The starting design is a 77-residue minibinder that lays the strands and one loop of its sheet against a DUF3234 domain-containing protein from Thermus. The effects on binding described here come from computation, not measurement, and may be mistaken.

Target: MAPDLSGTWYVLEGDPGEHLVVEALGERLSGIWTSRELAEAFLAHHPHLGMRVSALESRALKEAYLRALGMLQVEAVMVDYRPGTHRAQVARVKDLLEEVRRA

Starting design: MRRVKRARAERLPSGLLVIVTLEAESGEKLPFYFNKNPPLAVVKVDGEYYAKRIDWAGMTDEEIIEAAKEFLREILA

Here is the predicted structure of the unmutated complex.
């Protein structure tokens, strides 16, 4: 089941070019949240990240994020990961980039 | 995987990741990725990703292995 990512994306940013990176299964994952509340909830549970929530409201900003993830060798993102649940929806950076560029 | 035959923890030289591999009697292996920052453990079971906050700093290999087993029990419950 593909997540609905047509609206604003909320992501975590640190210093310039720095984003969330989590290792899994020989690859790296980052995050996209579909609401600021969800992204802030994740950040509240991990205060040592030193990051903030950024809103990606345009196709250009979304594309820039996905390309930045490519530079970090990040191949996938967890979508709307929430504390207290254990199943994580994952989308592939390559697939998202294709969708954003086509739109 | 309900019965774990063998388990090992591999601490990467960077100190940023521990891989815990649980091996079933069938020989099937299931790797858990314990990240340090954020302290998020991630595993893929039956095609689905699962993640749980597990702060493993200061834990022994045996404690991290037990945390992986508990996480697996929660996934399979």
């Amino acid at each position: 089941m593909a997540p609905d990512l047509s609206g604003t994306w909320y992501v975590l940013e640190g210093d310039p070019g720095e984003h969330l990176v989590v290792e899994a299964l020989g690859e790296r994952l980052s995050g996209i949240w579909t609401s600021r509340e969800l992204a802030e909830a994740f950040l509240a549970h991990h205060p040592h990240l030193g990051m903030r929530v950024s809103a990606l409201e345009s196709r250009a900003l979304k594309e820039a994020y996905l390309r930045a993830l490519g530079m970090l060798q990040v191949e996938a993102v967890m979508v709307d990961y929430r504390p207290g649940t254990h199943r994580a929806q994952v989308a592939r950076v390559k697939d998202l980039l294709e969708e954003v560029r086509r739109a | 995987m309900r019965r774990v035959k063998r388990a090992r923890a591999e601490r990467l030289p960077s100190g940023l990741l521990v891989i815990v591999t649980l091996e079933a009697e069938s020989g099937e292996k299931l790797p858990f990725y314990f990240n340090k920052n954020p302290p998020l453990a991630v595993v893929k079971v039956d095609g689905e990703y699962y993640a749980k906050r597990i702060d493993w700093a200061g834990m022994t290999d045996e404690e991290i292995i037990e945390a992986a087993k508990e996480f697996l029990r929660e996934i399979l419950a």

The binder's third and fourth strands cover target V22 to L25, while its loop residue P38 sits among target L20, V22, H46 and L49. Its fifth strand forms backbone hydrogen bonds with target H86 and A88. Each change is made to the template, the best binder so far.

## Design 1

What does Y50W do in the binder's fifth strand?

Predicted binding is unchanged. Tryptophan lies against target H86 and R87 just as tyrosine does, suggesting that either aromatic ring suits this surface. The template stays.

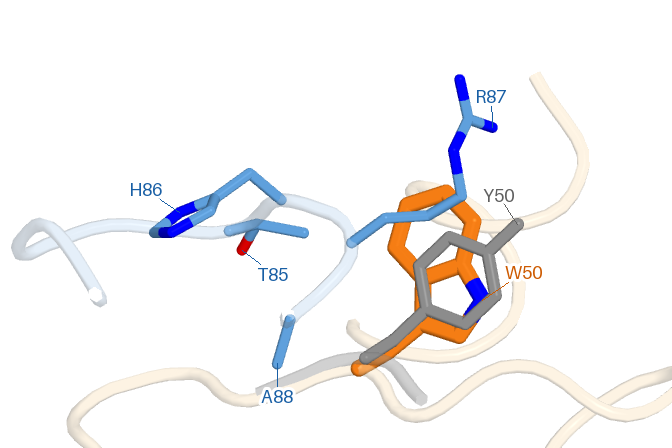
Y50W beside target T85 to A88, with the old side chain gray, the new one orange and target residues blue. In every panel, a dashed line is a polar contact in that particular model; the description keeps to bonds found in a majority of the models.

## Design 2

How do N35D in the third strand and I75T in the helix fare together?

They are predicted to impair binding severely, leaving no reliable placement. In the template, N35 touches target V22 and E23 and hydrogen-bonds to the E23 backbone. Aspartate loses the side-chain donor and brings negative charge near a glutamate. I75 has no steady target contact, but a polar replacement could disturb the fold, so either change may be responsible.

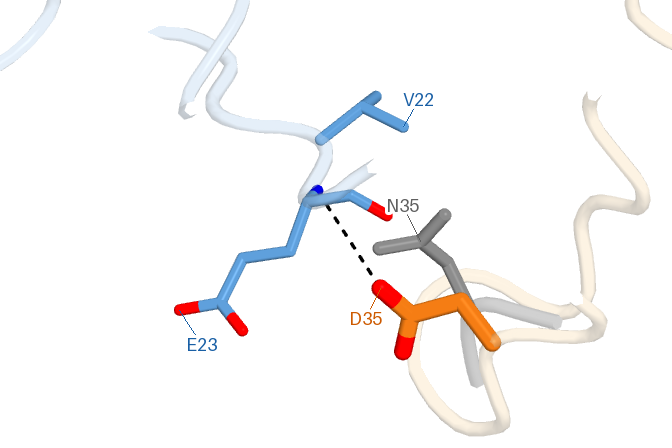
N35D near target V22 and E23.

## Design 3

What follows from N37I in the loop?

Predicted binding stays about level. Asparagine only grazes target V21, H48 and L49, and isoleucine grazes V21 and L49. Binder E74 gains contact with target H86, but the change is not kept.

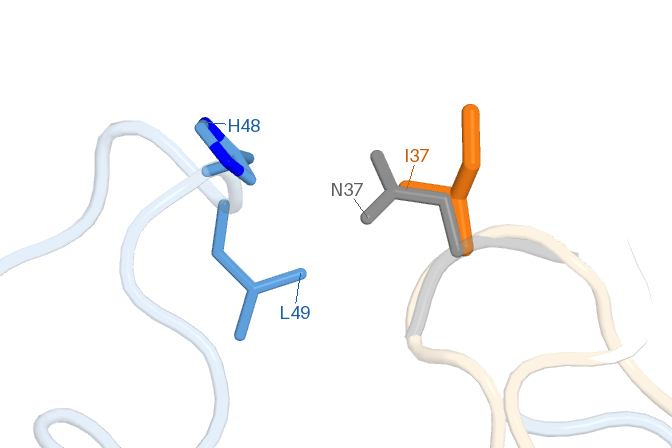
N37I near target H48 and L49.

## Design 4

What happens with P31V and V42I, in the third and fourth strands?

The design matches the template in silico and is set aside. The longer I42 reaches target V22 as well as A24. However, position 31 loses its faint touch on target L25, and binder N35 stops packing against target E23, so gains and losses may cancel.

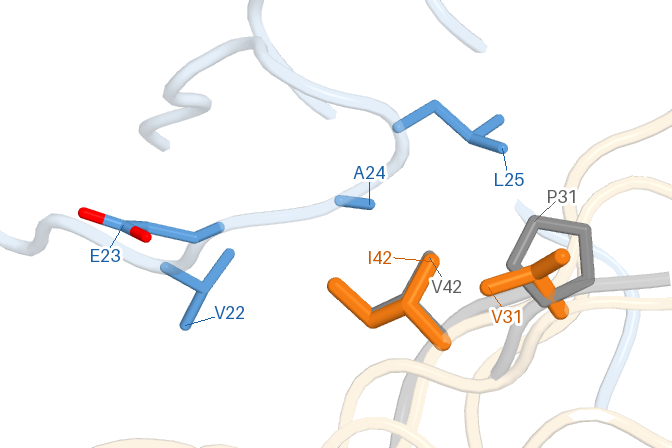
V42I and P31V beside target V22 to L25.

## Design 5

And if V42I is paired with K44M, also in the fourth strand?

This design outperforms the template in silico and replaces it. I42 again adds target V22, and binder N35 again loses its packing on target E23. M44 meets target L25 as lysine did, but without a charge. More nonpolar cover plausibly suits this greasy patch, though neither change is tested alone.

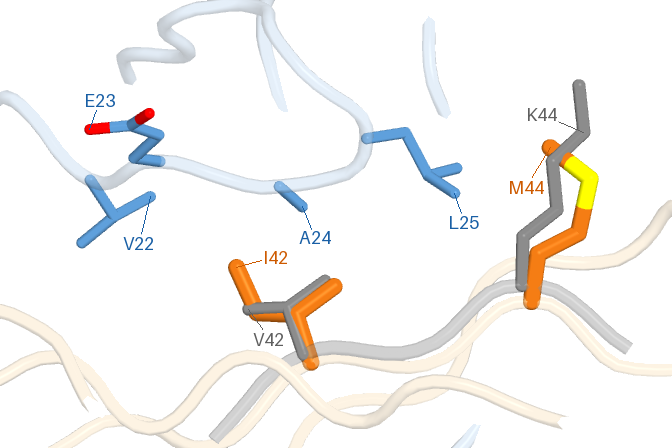
V42I and K44M beside target V22 to L25.

## Design 6

What is the effect of Y33V in the third strand?

Predicted binding is sharply reduced, and the change is dropped. Y33 rests on target A24 and L25, whereas the valine design finds no dependable pose. Removing the ring may cost useful packing in this template.

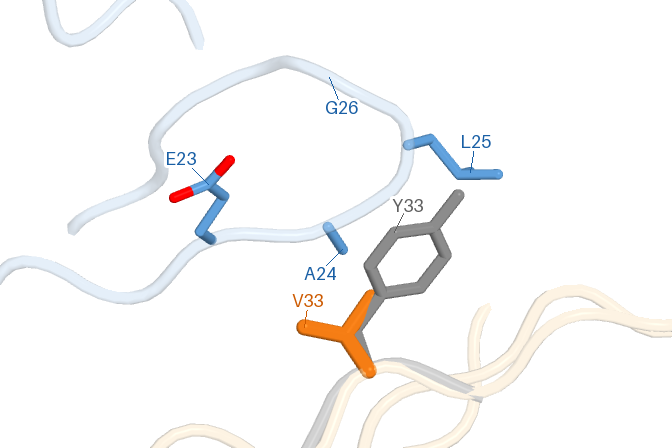
Y33V overlaid on the earlier pose, beside target E23 to G26.

## Design 7

How does Y50I compare with the template?

It underperforms in silico. Isoleucine keeps target R87 but loses H86. Binder K52 also leaves H86, binder L40 leaves target M78, and binder A51 loses its hydrogen bond to target Y81. New packing by binder Y49 and F71 does not compensate. Since tryptophan is tolerated here, a flat ring probably spans this surface better than a branched chain.

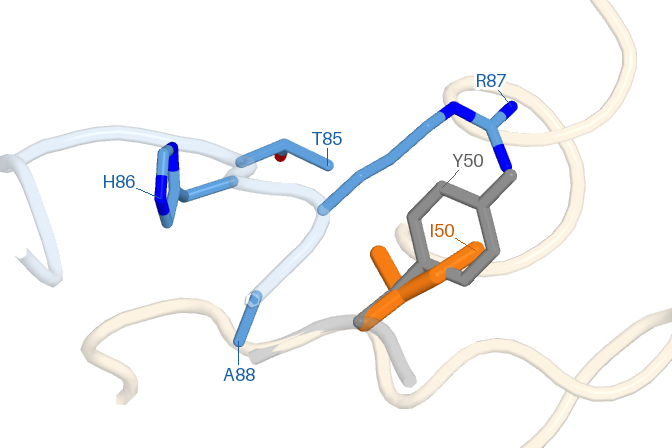
Y50I beside target T85 to A88.

## Design 8

What comes of A51G in the fifth strand with F71H in the helix?

Predicted binding is greatly reduced, and the binder's position becomes uncertain. A51 packs against target Y81 and hydrogen-bonds through its backbone to Y81 and H86, while F71 leans on H86. Glycine may loosen the strand and histidine may weaken the nonpolar packing, but their effects cannot be separated.

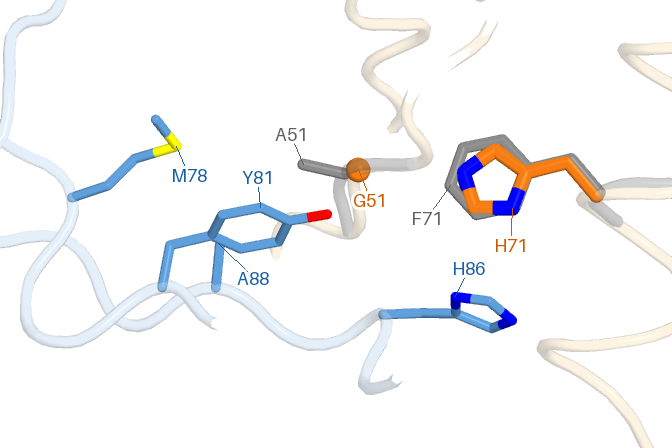
A51G and F71H overlaid on the earlier pose, near target M78, Y81, H86 and A88.

## Design 9

What does P38D do in the loop?

It is predicted to impair binding heavily, with no convincing complex. Proline nestles among target L20, V22, H46 and L49. Aspartate probably fails by putting a charge in this largely nonpolar site and removing the ring that stiffens the loop.

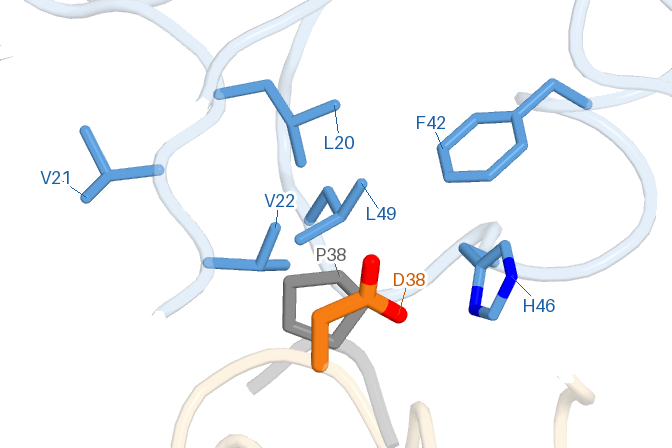
P38D overlaid on the earlier pose, among target L20, V21, V22, F42, H46 and L49.

## Design 10

What happens when Y33V and N37I are combined?

Predicted binding is greatly improved, and this becomes the template. V33 touches target E23 as well as A24 and L25, while I37 still only brushes target V21 and L49. Binder P31, N35 and L40 gain packing on target L25, E23 and F42, respectively. Binder M44 and Y49 leave target L25, and L40 leaves target M78.

Y33V alone fares badly on the same template, so its effect depends on N37I, which was itself neutral in the starting design. The contacts do not explain this dependence.

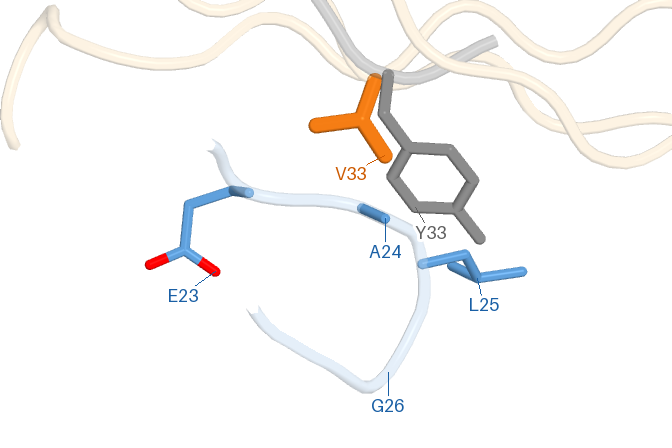
Y33V beside target E23 to G26.

## Design 11

How does the binder respond to N35E with the helix change E74Y?

It underperforms by a wide margin in silico, with no trustworthy pose. Both old residues make hydrogen bonds, N35 to the target E23 backbone and E74 to target H86. Glutamate could repel E23, and a bulky tyrosine could disrupt the H86 contact.

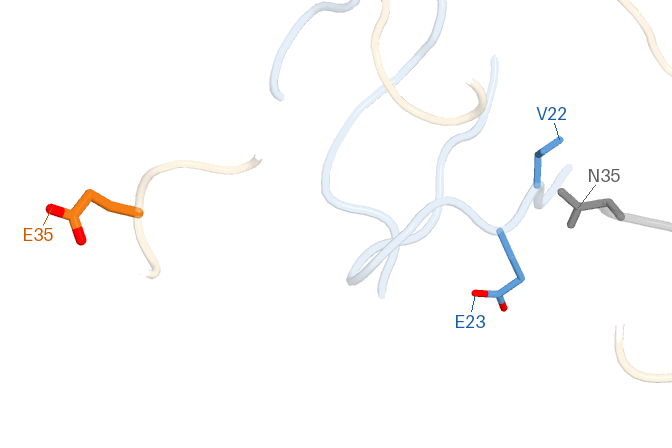
N35E overlaid on the earlier pose, near target V22 and E23.

## Design 12

What about Y49F and Y50R, neighbors in the fifth strand?

Predicted binding is much reduced, and no clear placement emerges. Y49 packs against target A24, E27 and V90 and hydrogen-bonds to E27, but phenylalanine lacks its hydroxyl. Arginine at 50 swaps a ring for a positive charge beside target R87. Either could account for the loss.

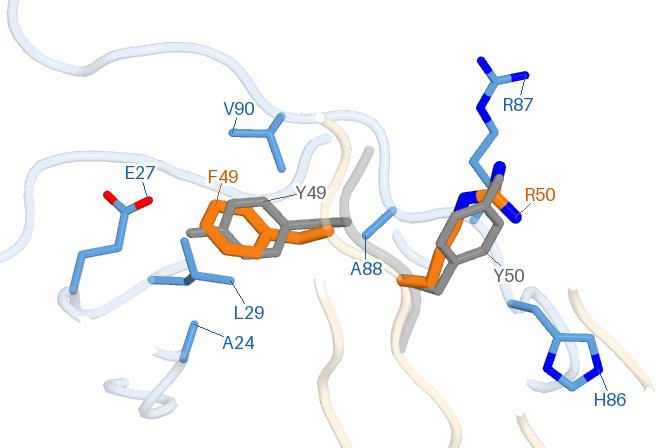
Y49F and Y50R overlaid on the earlier pose, with target A24, E27, L29, H86 to A88 and V90.

## Design 13

What does P39A do in the loop?

Predicted binding is improved, and the change is carried forward. Alanine touches target H46 only lightly where proline packed against it, while binder R53 gains packing on target H45. A smaller, less rigid residue may let the nearby interface settle better.

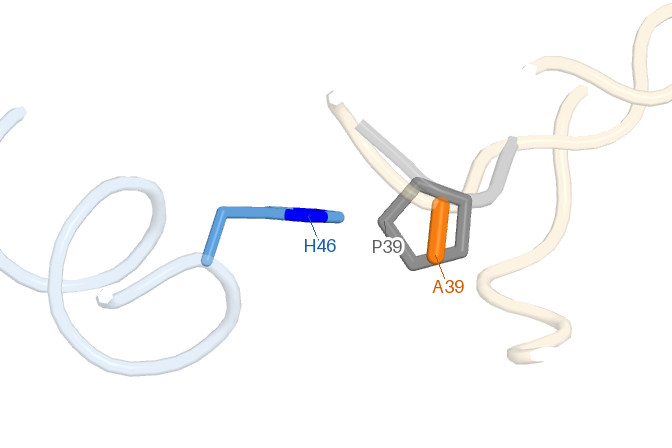
P39A beside target H46.

## Design 14

How do Y50Q and E74Q fare together?

They are predicted to impair binding badly, leaving the pose unresolved. Both old residues contact target H86, and Y50 also covers target R87. Glutamine removes the ring at 50 and the charge at 74. The first fits the Y50I result, but the second may matter too.

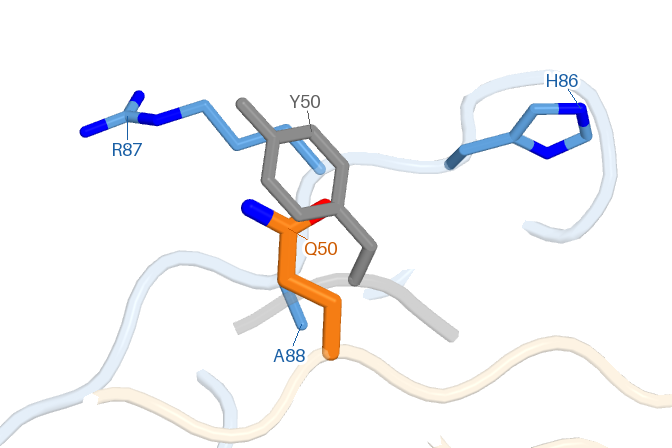
Y50Q overlaid on the earlier pose, beside target H86 to A88.

## Design 15

What is the effect of N35Y alone?

The design strongly underperforms in silico and cannot be placed with confidence. Asparagine fits against target V22 and E23 while bonding to the E23 backbone. Tyrosine is probably too large and wrongly shaped to do the same.

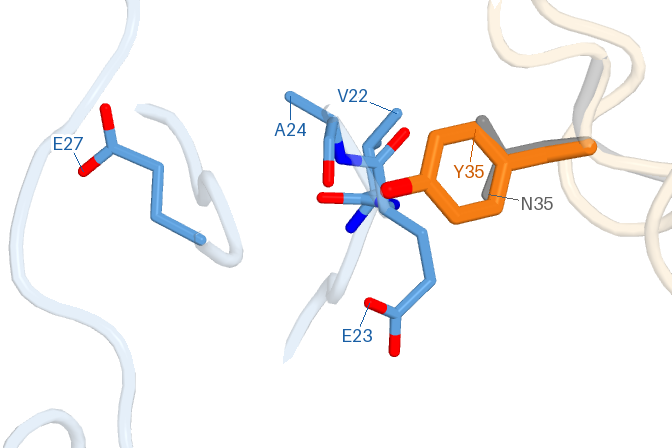
N35Y overlaid on the earlier pose, near target V22 to A24 and E27.

## Design 16

What follows from N35G together with the reversal I42V?

Predicted binding is steeply reduced, with no settled pose. Glycine has no side chain to bond to target E23, and valine shortens the residue that reaches target V22. Earlier designs dock with V42, which suggests, without proving, that N35G is the costlier change.

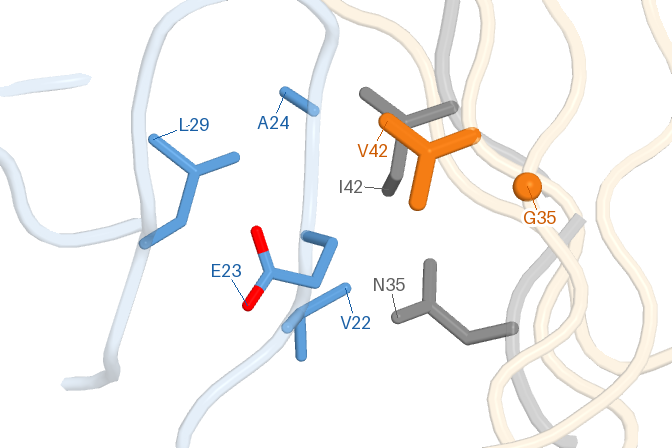
I42V and N35G overlaid on the earlier pose, near target V22 to A24 and L29.

## Design 17

How does N35R paired with Y49H compare?

The pair is predicted to impair binding drastically, and the docking becomes unreliable. Arginine could complement the charge of target E23, but may be too long to copy asparagine's backbone bond. Histidine may not replace tyrosine's packing on target A24, L29 and V90 or its bond to E27.

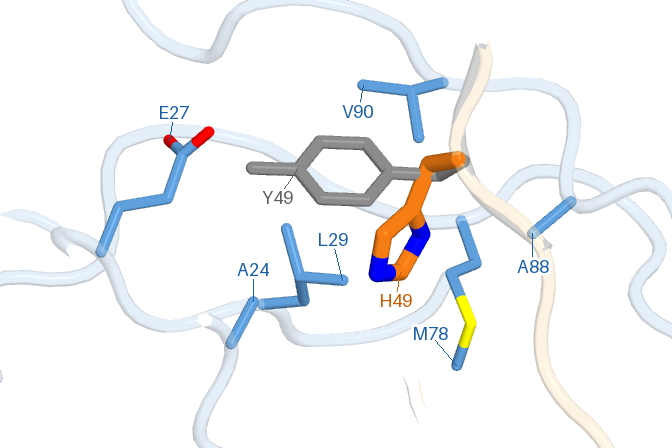
Y49H overlaid on the earlier pose, among target A24, E27, L29, M78, A88 and V90.

## Design 18

What do A51I and K52E do in the fifth strand?

They underperform markedly in silico, yielding no credible pose. Isoleucine may crowd target Y81 and strain the backbone bonds that A51 makes. Glutamate reverses the charge of K52, which rests on target H86. Neither effect is isolated.

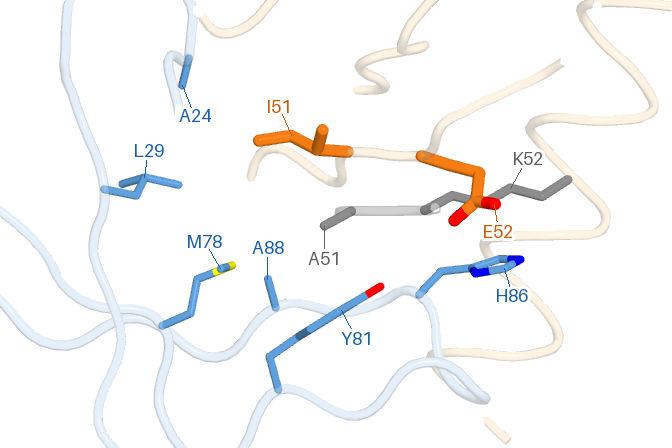
A51I and K52E overlaid on the earlier pose, near target A24, L29, M78, Y81, H86 and A88.

## The resulting binder

Design 13 is the best overall, carrying Y33V, N37I, P39A, V42I and K44M. It far outperforms the starting design in silico, and its interface is modelled with confidence.

Final design: MRRVKRARAERLPSGLLVIVTLEAESGEKLPFVFNKIPALAIVMVDGEYYAKRIDWAGMTDEEIIEAAKEFLREILA

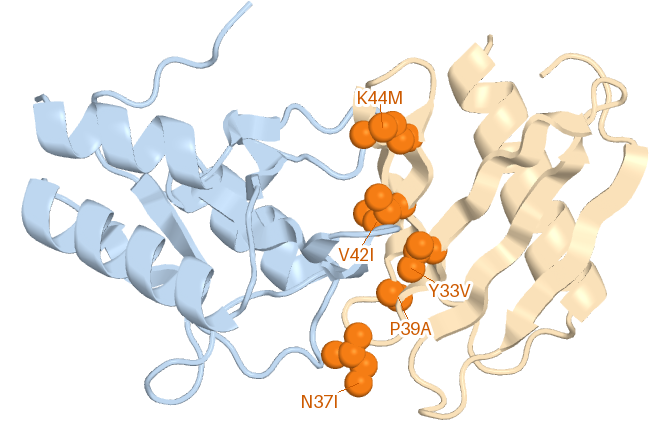
The final complex, with the target pale blue, the binder pale orange and side chains that differ from the start as orange spheres.

## What this target wants

The predictions favor nonpolar cover over target V22, A24 and L25, supplied by binder P31, V33, L40 and I42, with V33 favored only alongside I37. They favor proline at binder 38, set among target L20, V22, H46 and L49, and alanine over proline at 39. Binder 35 appears to need asparagine's compact amide for the target E23 backbone: every design replacing it fares far worse, although only tyrosine is tested alone.

Along the binder's fifth strand, the predictions favor an aromatic ring at 50 against target H86 and R87. Evidence from paired changes also supports keeping Y49 for target E27 and its nonpolar neighbors, a small A51 against target Y81, and K52, F71 and E74 around target H86. The models argue against negative charge at binder 38, bulk at 35, loss of the ring at 50, and judging a combination from its single changes.